# Nanobody substitutions against an HPt domain-containing protein

The target is an HPt domain-containing protein from Nitrospirota.

Target sequence: MQNSGDTAPEWLEGDKKLFSGIKNIFIKNVPSQMERLKDAFASNDISTIELLSHSIKGAAAMIGAMPLKEEAGKVEQAAMESDLDNARVCFEGMEREFKKTLSALQSS

Starting nanobody, numbered sequentially: DVQLVESGGGLVQPGGSLRLSCAASESIIRFPAMAWYRQGPGEQRELVAVIYSDGSILYADSVKGRFTISRDNAKNMVYLLMSNLRPEDTAVYYCNRDPDSPWGQGTQVTVSS

In silico complex, binder last:
Amino acid sequence: MQNSGDTAPEWLEGDKKLFSGIKNIFIKNVPSQMERLKDAFASNDISTIELLSHSIKGAAAMIGAMPLKEEAGKVEQAAMESDLDNARVCFEGMEREFKKTLSALQSS
Amino acid sequence: DVQLVESGGGLVQPGGSLRLSCAASESIIRFPAMAWYRQGPGEQRELVAVIYSDGSILYADSVKGRFTISRDNAKNMVYLLMSNLRPEDTAVYYCNRDPDSPWGQGTQVTVSS
């Protein structure tokens, strides 16, 4: 099962226009959320880190980008535990998966 | 974990209307999206409508113009207003914050004469 965000999830199967709309909202909104998340890390704003990582986790789930969803969940969990050092480590993985997801969505 | 309870289903004639409700156990303000799905007899679950925290709304083509998704953050409720119902809208309807979260029992909508 390959849910990298470049193929429709099962629950969107057969509705190409709806999936395209969901992908377009991701492309429109998530890059700015990632930049704001970077800013929150720079300012040690752990509540904003939790909020934005949660938001991106949900967005990733909606397009079936399971690797990104998983990495965003790790950042969210670390923020909920007030573990900023671990959140920063997890954010590196989240950034890599975001770039892969965005590239896949824009090339498909 | 957020618990979601769907209600408002029933038997309705073609052309009729129903309003489905989704009650959440936690504040829905923090969810980036809330959505309605449906599963017809012998079919896969499919997305019907989604409402995003930024106010964006998307509908499946099969329901566009007939269904309206909305939410009431103060009551932790998400709604699906269904108008001009057709037999092919017959399904169990589910709400969820994302498809990887646990599913509720759903609410049955049956459109039959």

All structures and binding effects here are computed rather than measured, and may be mistaken.

## CDR2 and the neighbouring loops

Q: Binder Y52 rests on target I25, binder D54 hydrogen-bonds to target N29, and binder R97 grazes target H54. Does Y52I/D54L/R97I favour binding or disfavour it?

A: It strongly disfavours predicted binding against the starting design, which serves as the reference. No reliable pose emerges. Leucine cannot keep aspartate's hydrogen bond, which may contribute.

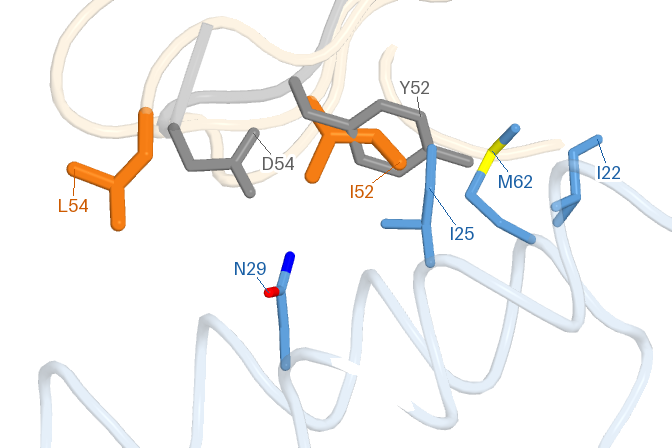
D54L and Y52I, laid onto the earlier design's pose, with old side chains gray, new ones orange, and target I22, I25, N29 and M62 blue. Dashes in these pictures mark polar contacts in a single prediction; the text follows the consensus of the predictions, so the two can differ.

Q: Binder R30 makes a backbone hydrogen bond to target H54, binder V50 touches target M62, and binder L58 nestles among target L18, G21, I22 and I25. Would R30M/V50L/L58F mature affinity?

A: No, predicted affinity erodes sharply. The binder cannot be placed with confidence, perhaps because larger side chains crowd the target's helices.

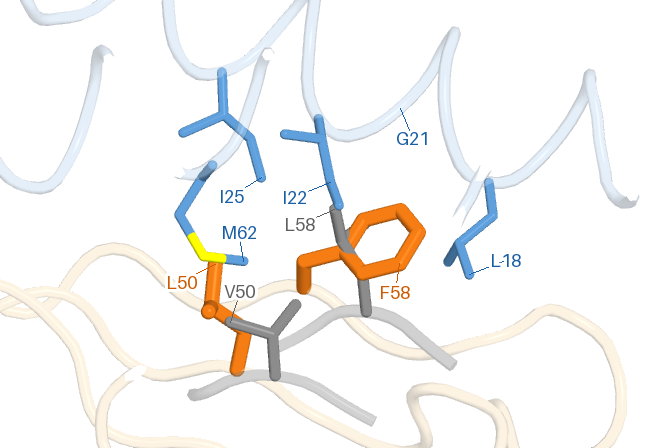
L58F and V50L with target L18, G21, I22, I25 and M62.

Q: Binder P32 lies against target S55 and G58, while binder Y52 and D54 meet target I25 and N29. Would P32E/Y52L/D54S tighten or loosen the grip?

A: Loosen it greatly, by prediction. Without a trustworthy pose, contacts cannot explain why.

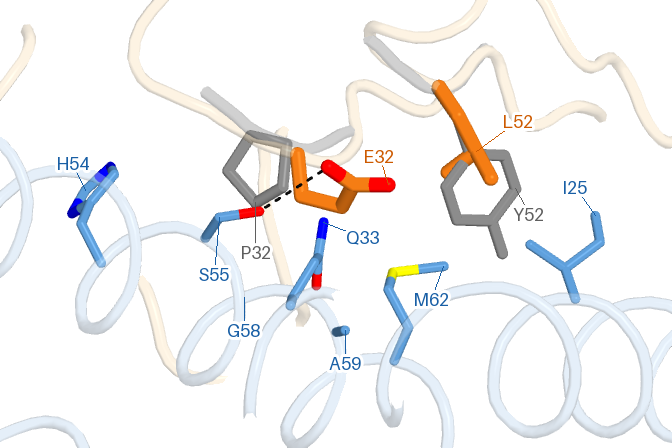
Y52L and P32E with target I25, S55 and G58.

Q: Binder P32 in CDR1 meets target S55 and G58, and binder S56 in CDR2 touches target I25. Is P32Y/S56D neutral for binding?

A: No, it is predicted to be beneficial, and this design becomes the reference. Binder Y32 contacts target L51 and H54, and binder I28 and F31 also reach that leucine. Binder D56 still touches target I25 and joins binder D54 in salt bridges to target K28. Broader packing and charge pairing may both help.

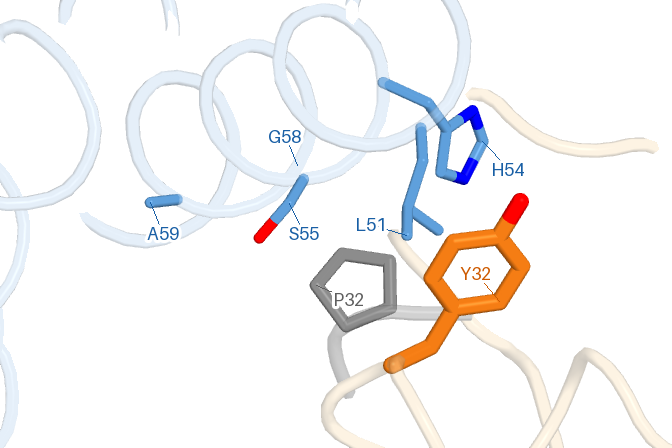
P32Y with target L51, H54, S55 and G58.

## CDR2 and CDR3

Q: Binder Y52 touches target I25, and binder P99 in CDR3 sits against target W11, A61 and M62. Does Y52F/P99G help, hurt or make no difference?

A: It hurts predicted binding. Binder F52 keeps the contact, but G99 has no steady partner, and binder I28 leaves target L51. Packing lost with nothing in return is the likely cost.

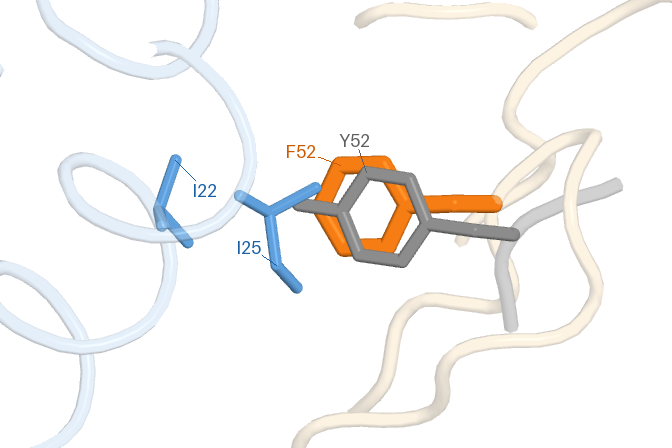
Y52F with target I22 and I25.

Q: Binder D100 forms a salt bridge with target K69. Would changing it alongside the same pair, as Y52F/P99G/D100M, strengthen the grip?

A: No, the modelled grip is far weaker. Binder F52 touches target I22 and I25, binder G99 only brushes target W11, and binder M100 meets target A61. The salt bridge disappears, as does binder D61's backbone hydrogen bond to target D15. The new packing apparently cannot compensate.

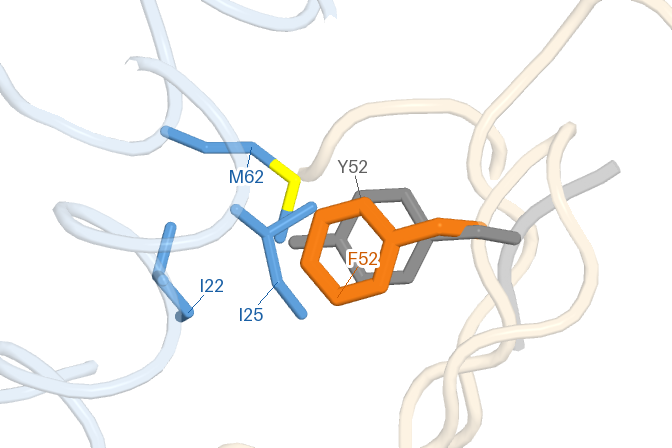
Y52F with target I22, I25 and M62.

Q: With binder Y52 on target I25 and binder D100 paired with target K69, does Y52F/D100M favour binding or disfavour it?

A: It disfavours predicted binding. Binder F52 keeps its contact, and M100 lies against target W11, M66 and K69. Uncharged methionine probably suits that lysine less well than aspartate does.

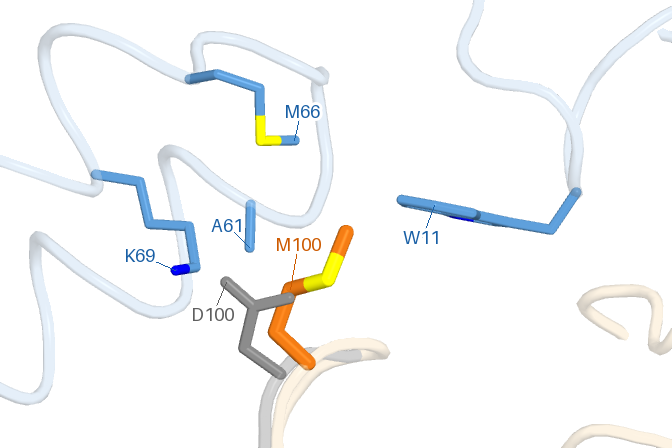
D100M with target W11, A61, M66 and K69.

Q: Binder S53 has no steady target contact. Would adding its substitution to that pair, giving Y52F/S53N/D100M, count as affinity maturation?

A: No, computed affinity falls below the reference. Binder N53 skims target Q33 and S55, binder M100 touches target W11 and K69, and binder R97 gains target H54. These seem not to repay the missing salt bridge.

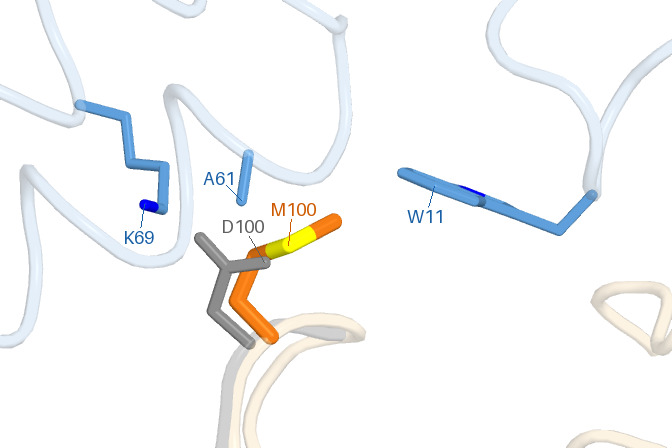
D100M with target W11, A61 and K69.

Q: Binder Y52 meets target I25, binder S53 lacks a partner, and binder P99 covers target W11, A61 and M62. Would Y52F/S53N/P99G tighten or loosen the grip?

A: It is expected to loosen it. Binder F52 adds target I22, but N53 makes only glancing contacts and G99 no lasting ones. The proline's packing seems to go unreplaced.

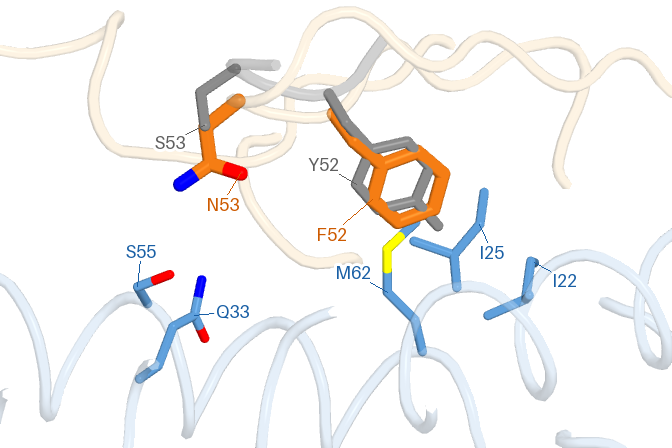
Y52F and S53N with target I22, I25, Q33 and S55.

Q: Binder P99 and D100 together contact target W11, A61, M62 and K69. Is P99G/D100M a neutral change?

A: No, it is predicted to be detrimental. Both new residues scarcely reach the target, and binder D54 loses its bridge to target K28. These and other losses likely outweigh new polar links from binder Y32 and D61 to target H54 and K17.

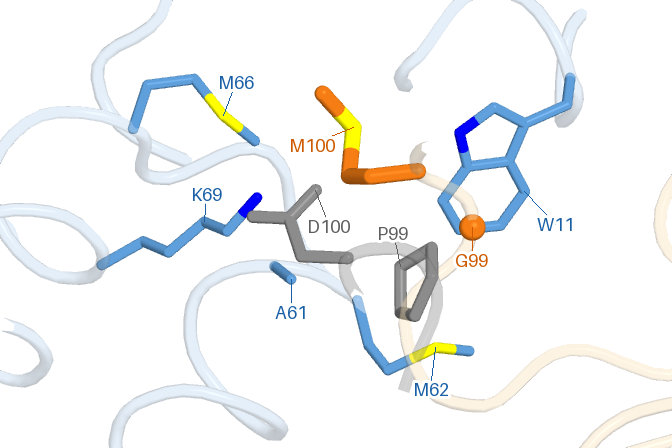
P99G and D100M with target W11, A61, M62 and K69.

Q: Binder Y52 and D56 both touch target I25, and the aspartate pairs with target K28. How does Y52F/D56T rate: helpful, harmful or neutral?

A: Harmful to modelled binding. Both new residues still touch target I25, but binder L58 no longer does. Threonine cannot form the salt bridge, a plausible cause.

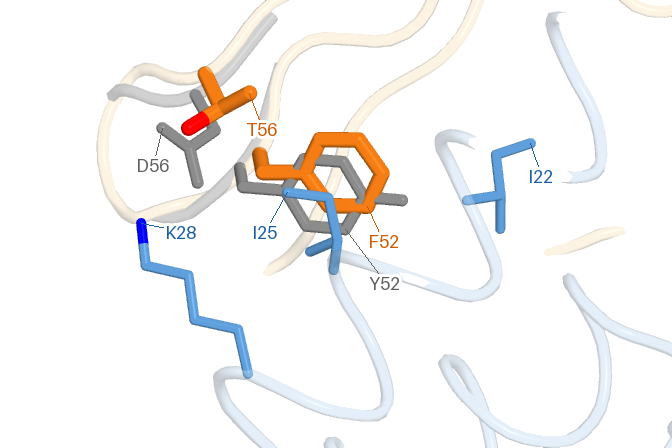
Y52F and D56T with target I22, I25 and K28.

## CDR1 with the other loops

Q: Binder F31 leans on target L51, and binder P99 on target W11, A61 and M62. Would F31K/P99Y strengthen the hold?

A: No, the predicted hold weakens. Binder K31 keeps target L51, while binder Y99 hydrogen-bonds to target W11 but misses M62. Binder D100 gains a bridge to target K57, and binder I28 loses target L51. These mixed changes offer no clear explanation.

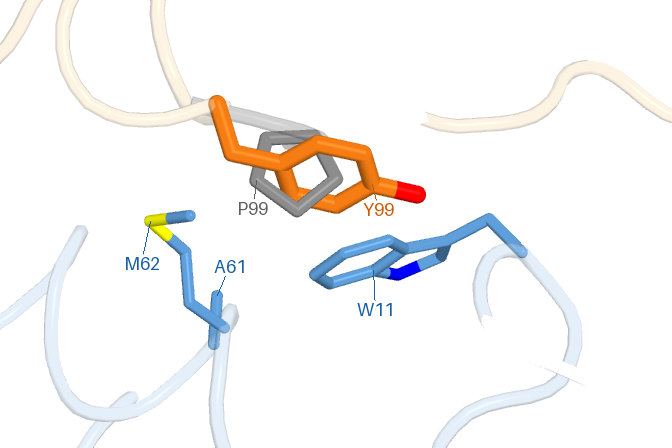
P99Y with target W11, A61 and M62.

Q: Binder Y32 contacts target L51 and H54, and binder P99 target W11, A61 and M62. Does Y32L/P99I favour or disfavour binding?

A: It heavily disfavours predicted binding. Binder L32 meets target S55 and A59, and binder I99 retains only target W11. Although binder R30 gains a bridge to target E50, binder I28 and F31 leave target L51. Reduced packing in both loops may be responsible.

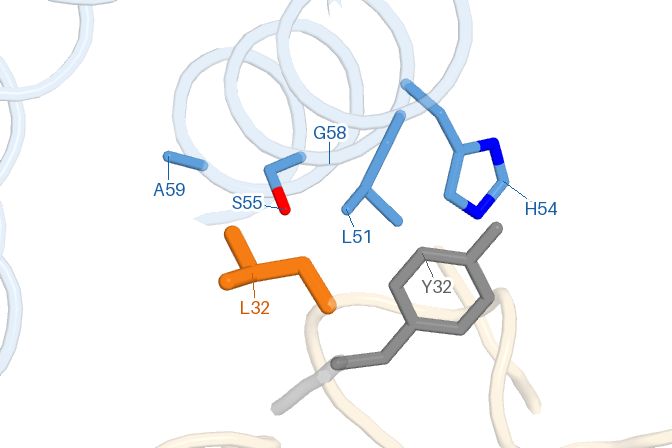
Y32L with target L51, H54, S55 and A59.

Q: Binder Y32 touches target L51 and H54, while binder D98 and D100 meet target G58 and K69. Would Y32H/D98S/D100W be affinity-maturing?

A: No, computed affinity drops steeply. The pose shifts: binder H32 meets target G58, binder S98 hardly engages, and W100 spreads over target W11, A61, G64 and M66. The bulky tryptophan forfeits a salt bridge and may help displace the binder.

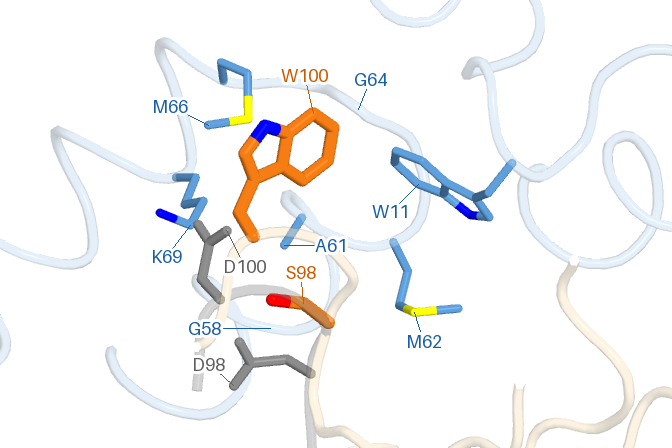
D100W and D98S with target W11, A61, M66 and K69.

Q: Binder Y52 and D56 share target I25, the latter also bridging to target K28, while binder S53 is unengaged. Would Y52F/S53N/D56S tighten or loosen the grip?

A: Loosen it, according to the prediction. Binder F52 adds target I22, but N53 and S56 make only faint contacts. As with threonine at 56, the lost charge probably matters.

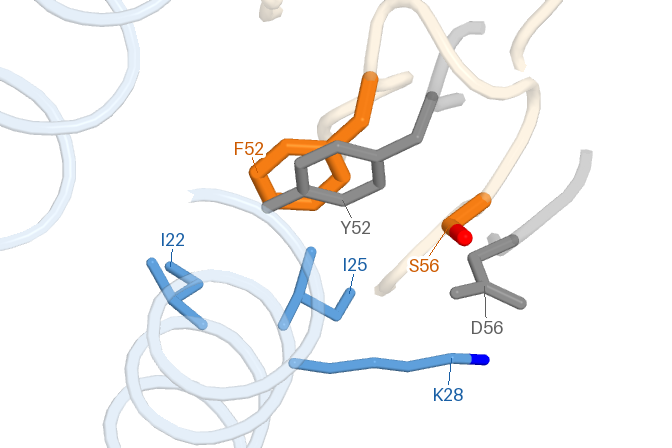
Y52F and D56S with target I22, I25 and K28.

Q: Binder I29 has no steady partner, Y52 touches target I25, and binder P99 touches target W11, A61 and M62. Is I29S/Y52F/P99G neutral?

A: No, the predicted benefit is large, and this design becomes the reference. Binder F52 keeps its contact, G99 touches only lightly, and S29 still lacks a partner. Yet CDR1 rearranges: binder R30 bridges to target E50 and takes over target L51 from binder I28 and F31, while binder Y32 trades target H54 for V30. Since Y52F/P99G alone fares worse, I29S makes the difference here, perhaps by letting the loop settle differently.

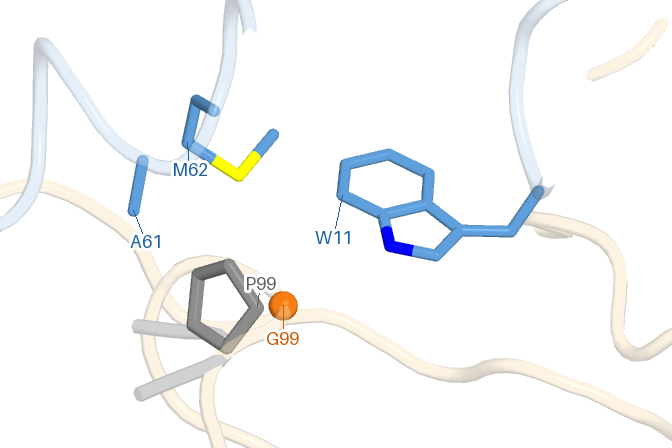
P99G with target W11, A61 and M62.

Q: Binder Y32 now sits among target V30, S55, G58, A59 and M62, and binder G99 grazes target W11 and M62. Does Y32L/G99W help, hurt or do neither?

A: It hurts predicted binding badly. In a shifted pose, binder L32 meets target N29, binder W99 occupies target G58, A59 and M62, and the bridge to target E50 breaks. Tryptophan covers part of the tyrosine's former site, apparently without replacing its fit.

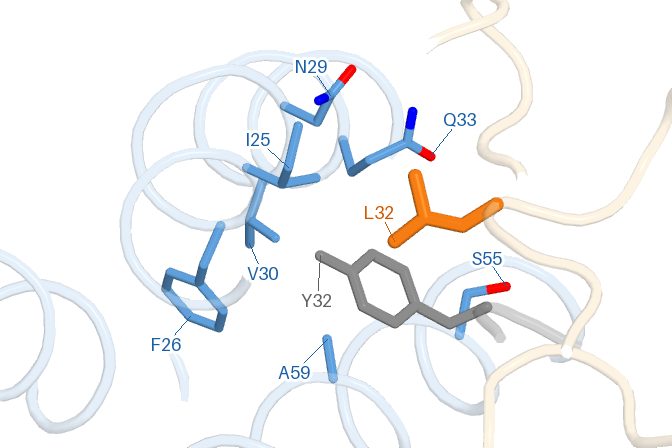
Y32L with target N29, V30, S55 and A59.

## The whole interface

The best design by prediction carries I29S/P32Y/Y52F/S56D/P99G and ranks far above the start.

Final sequence: DVQLVESGGGLVQPGGSLRLSCAASESISRFYAMAWYRQGPGEQRELVAVIFSDGDILYADSVKGRFTISRDNAKNMVYLLMSNLRPEDTAVYYCNRDGDSPWGQGTQVTVSS

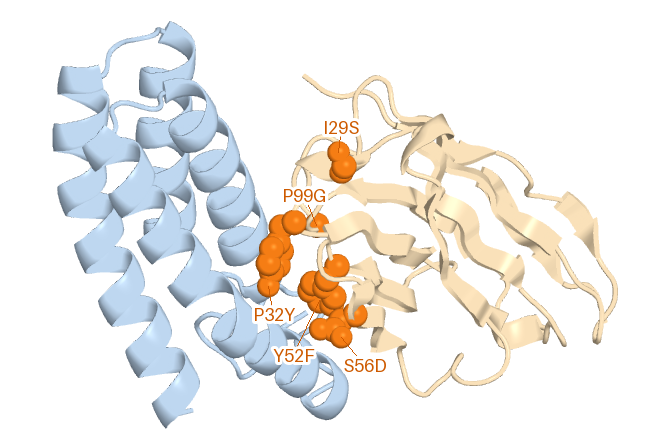
The final complex, with the target pale blue, the binder pale orange and side chains that differ from the start as orange spheres.

The predictions favour tyrosine at binder 32, against target V30 and the S55 to M62 stretch, and serine at binder 29, which seems to act indirectly. They favour an aromatic ring at binder 52 on target I25. Binder Y37, L47 and L58 supply hydrophobic packing across target W11, L18 and I22, though the first two are never varied.

Complementary charges complete the modelled interface: binder R30 with target E50, binder D54 and D56 with target K28, binder D61 with target K17, and binder D100 with target K69.

The predictions argue against removing the acids at binder 54, 56 or 100, replacing Y32, or enlarging 50, 58 or 99, although each warning rests on combined substitutions. Binder F52 and G99 belong to the best design, but neither is shown to help alone.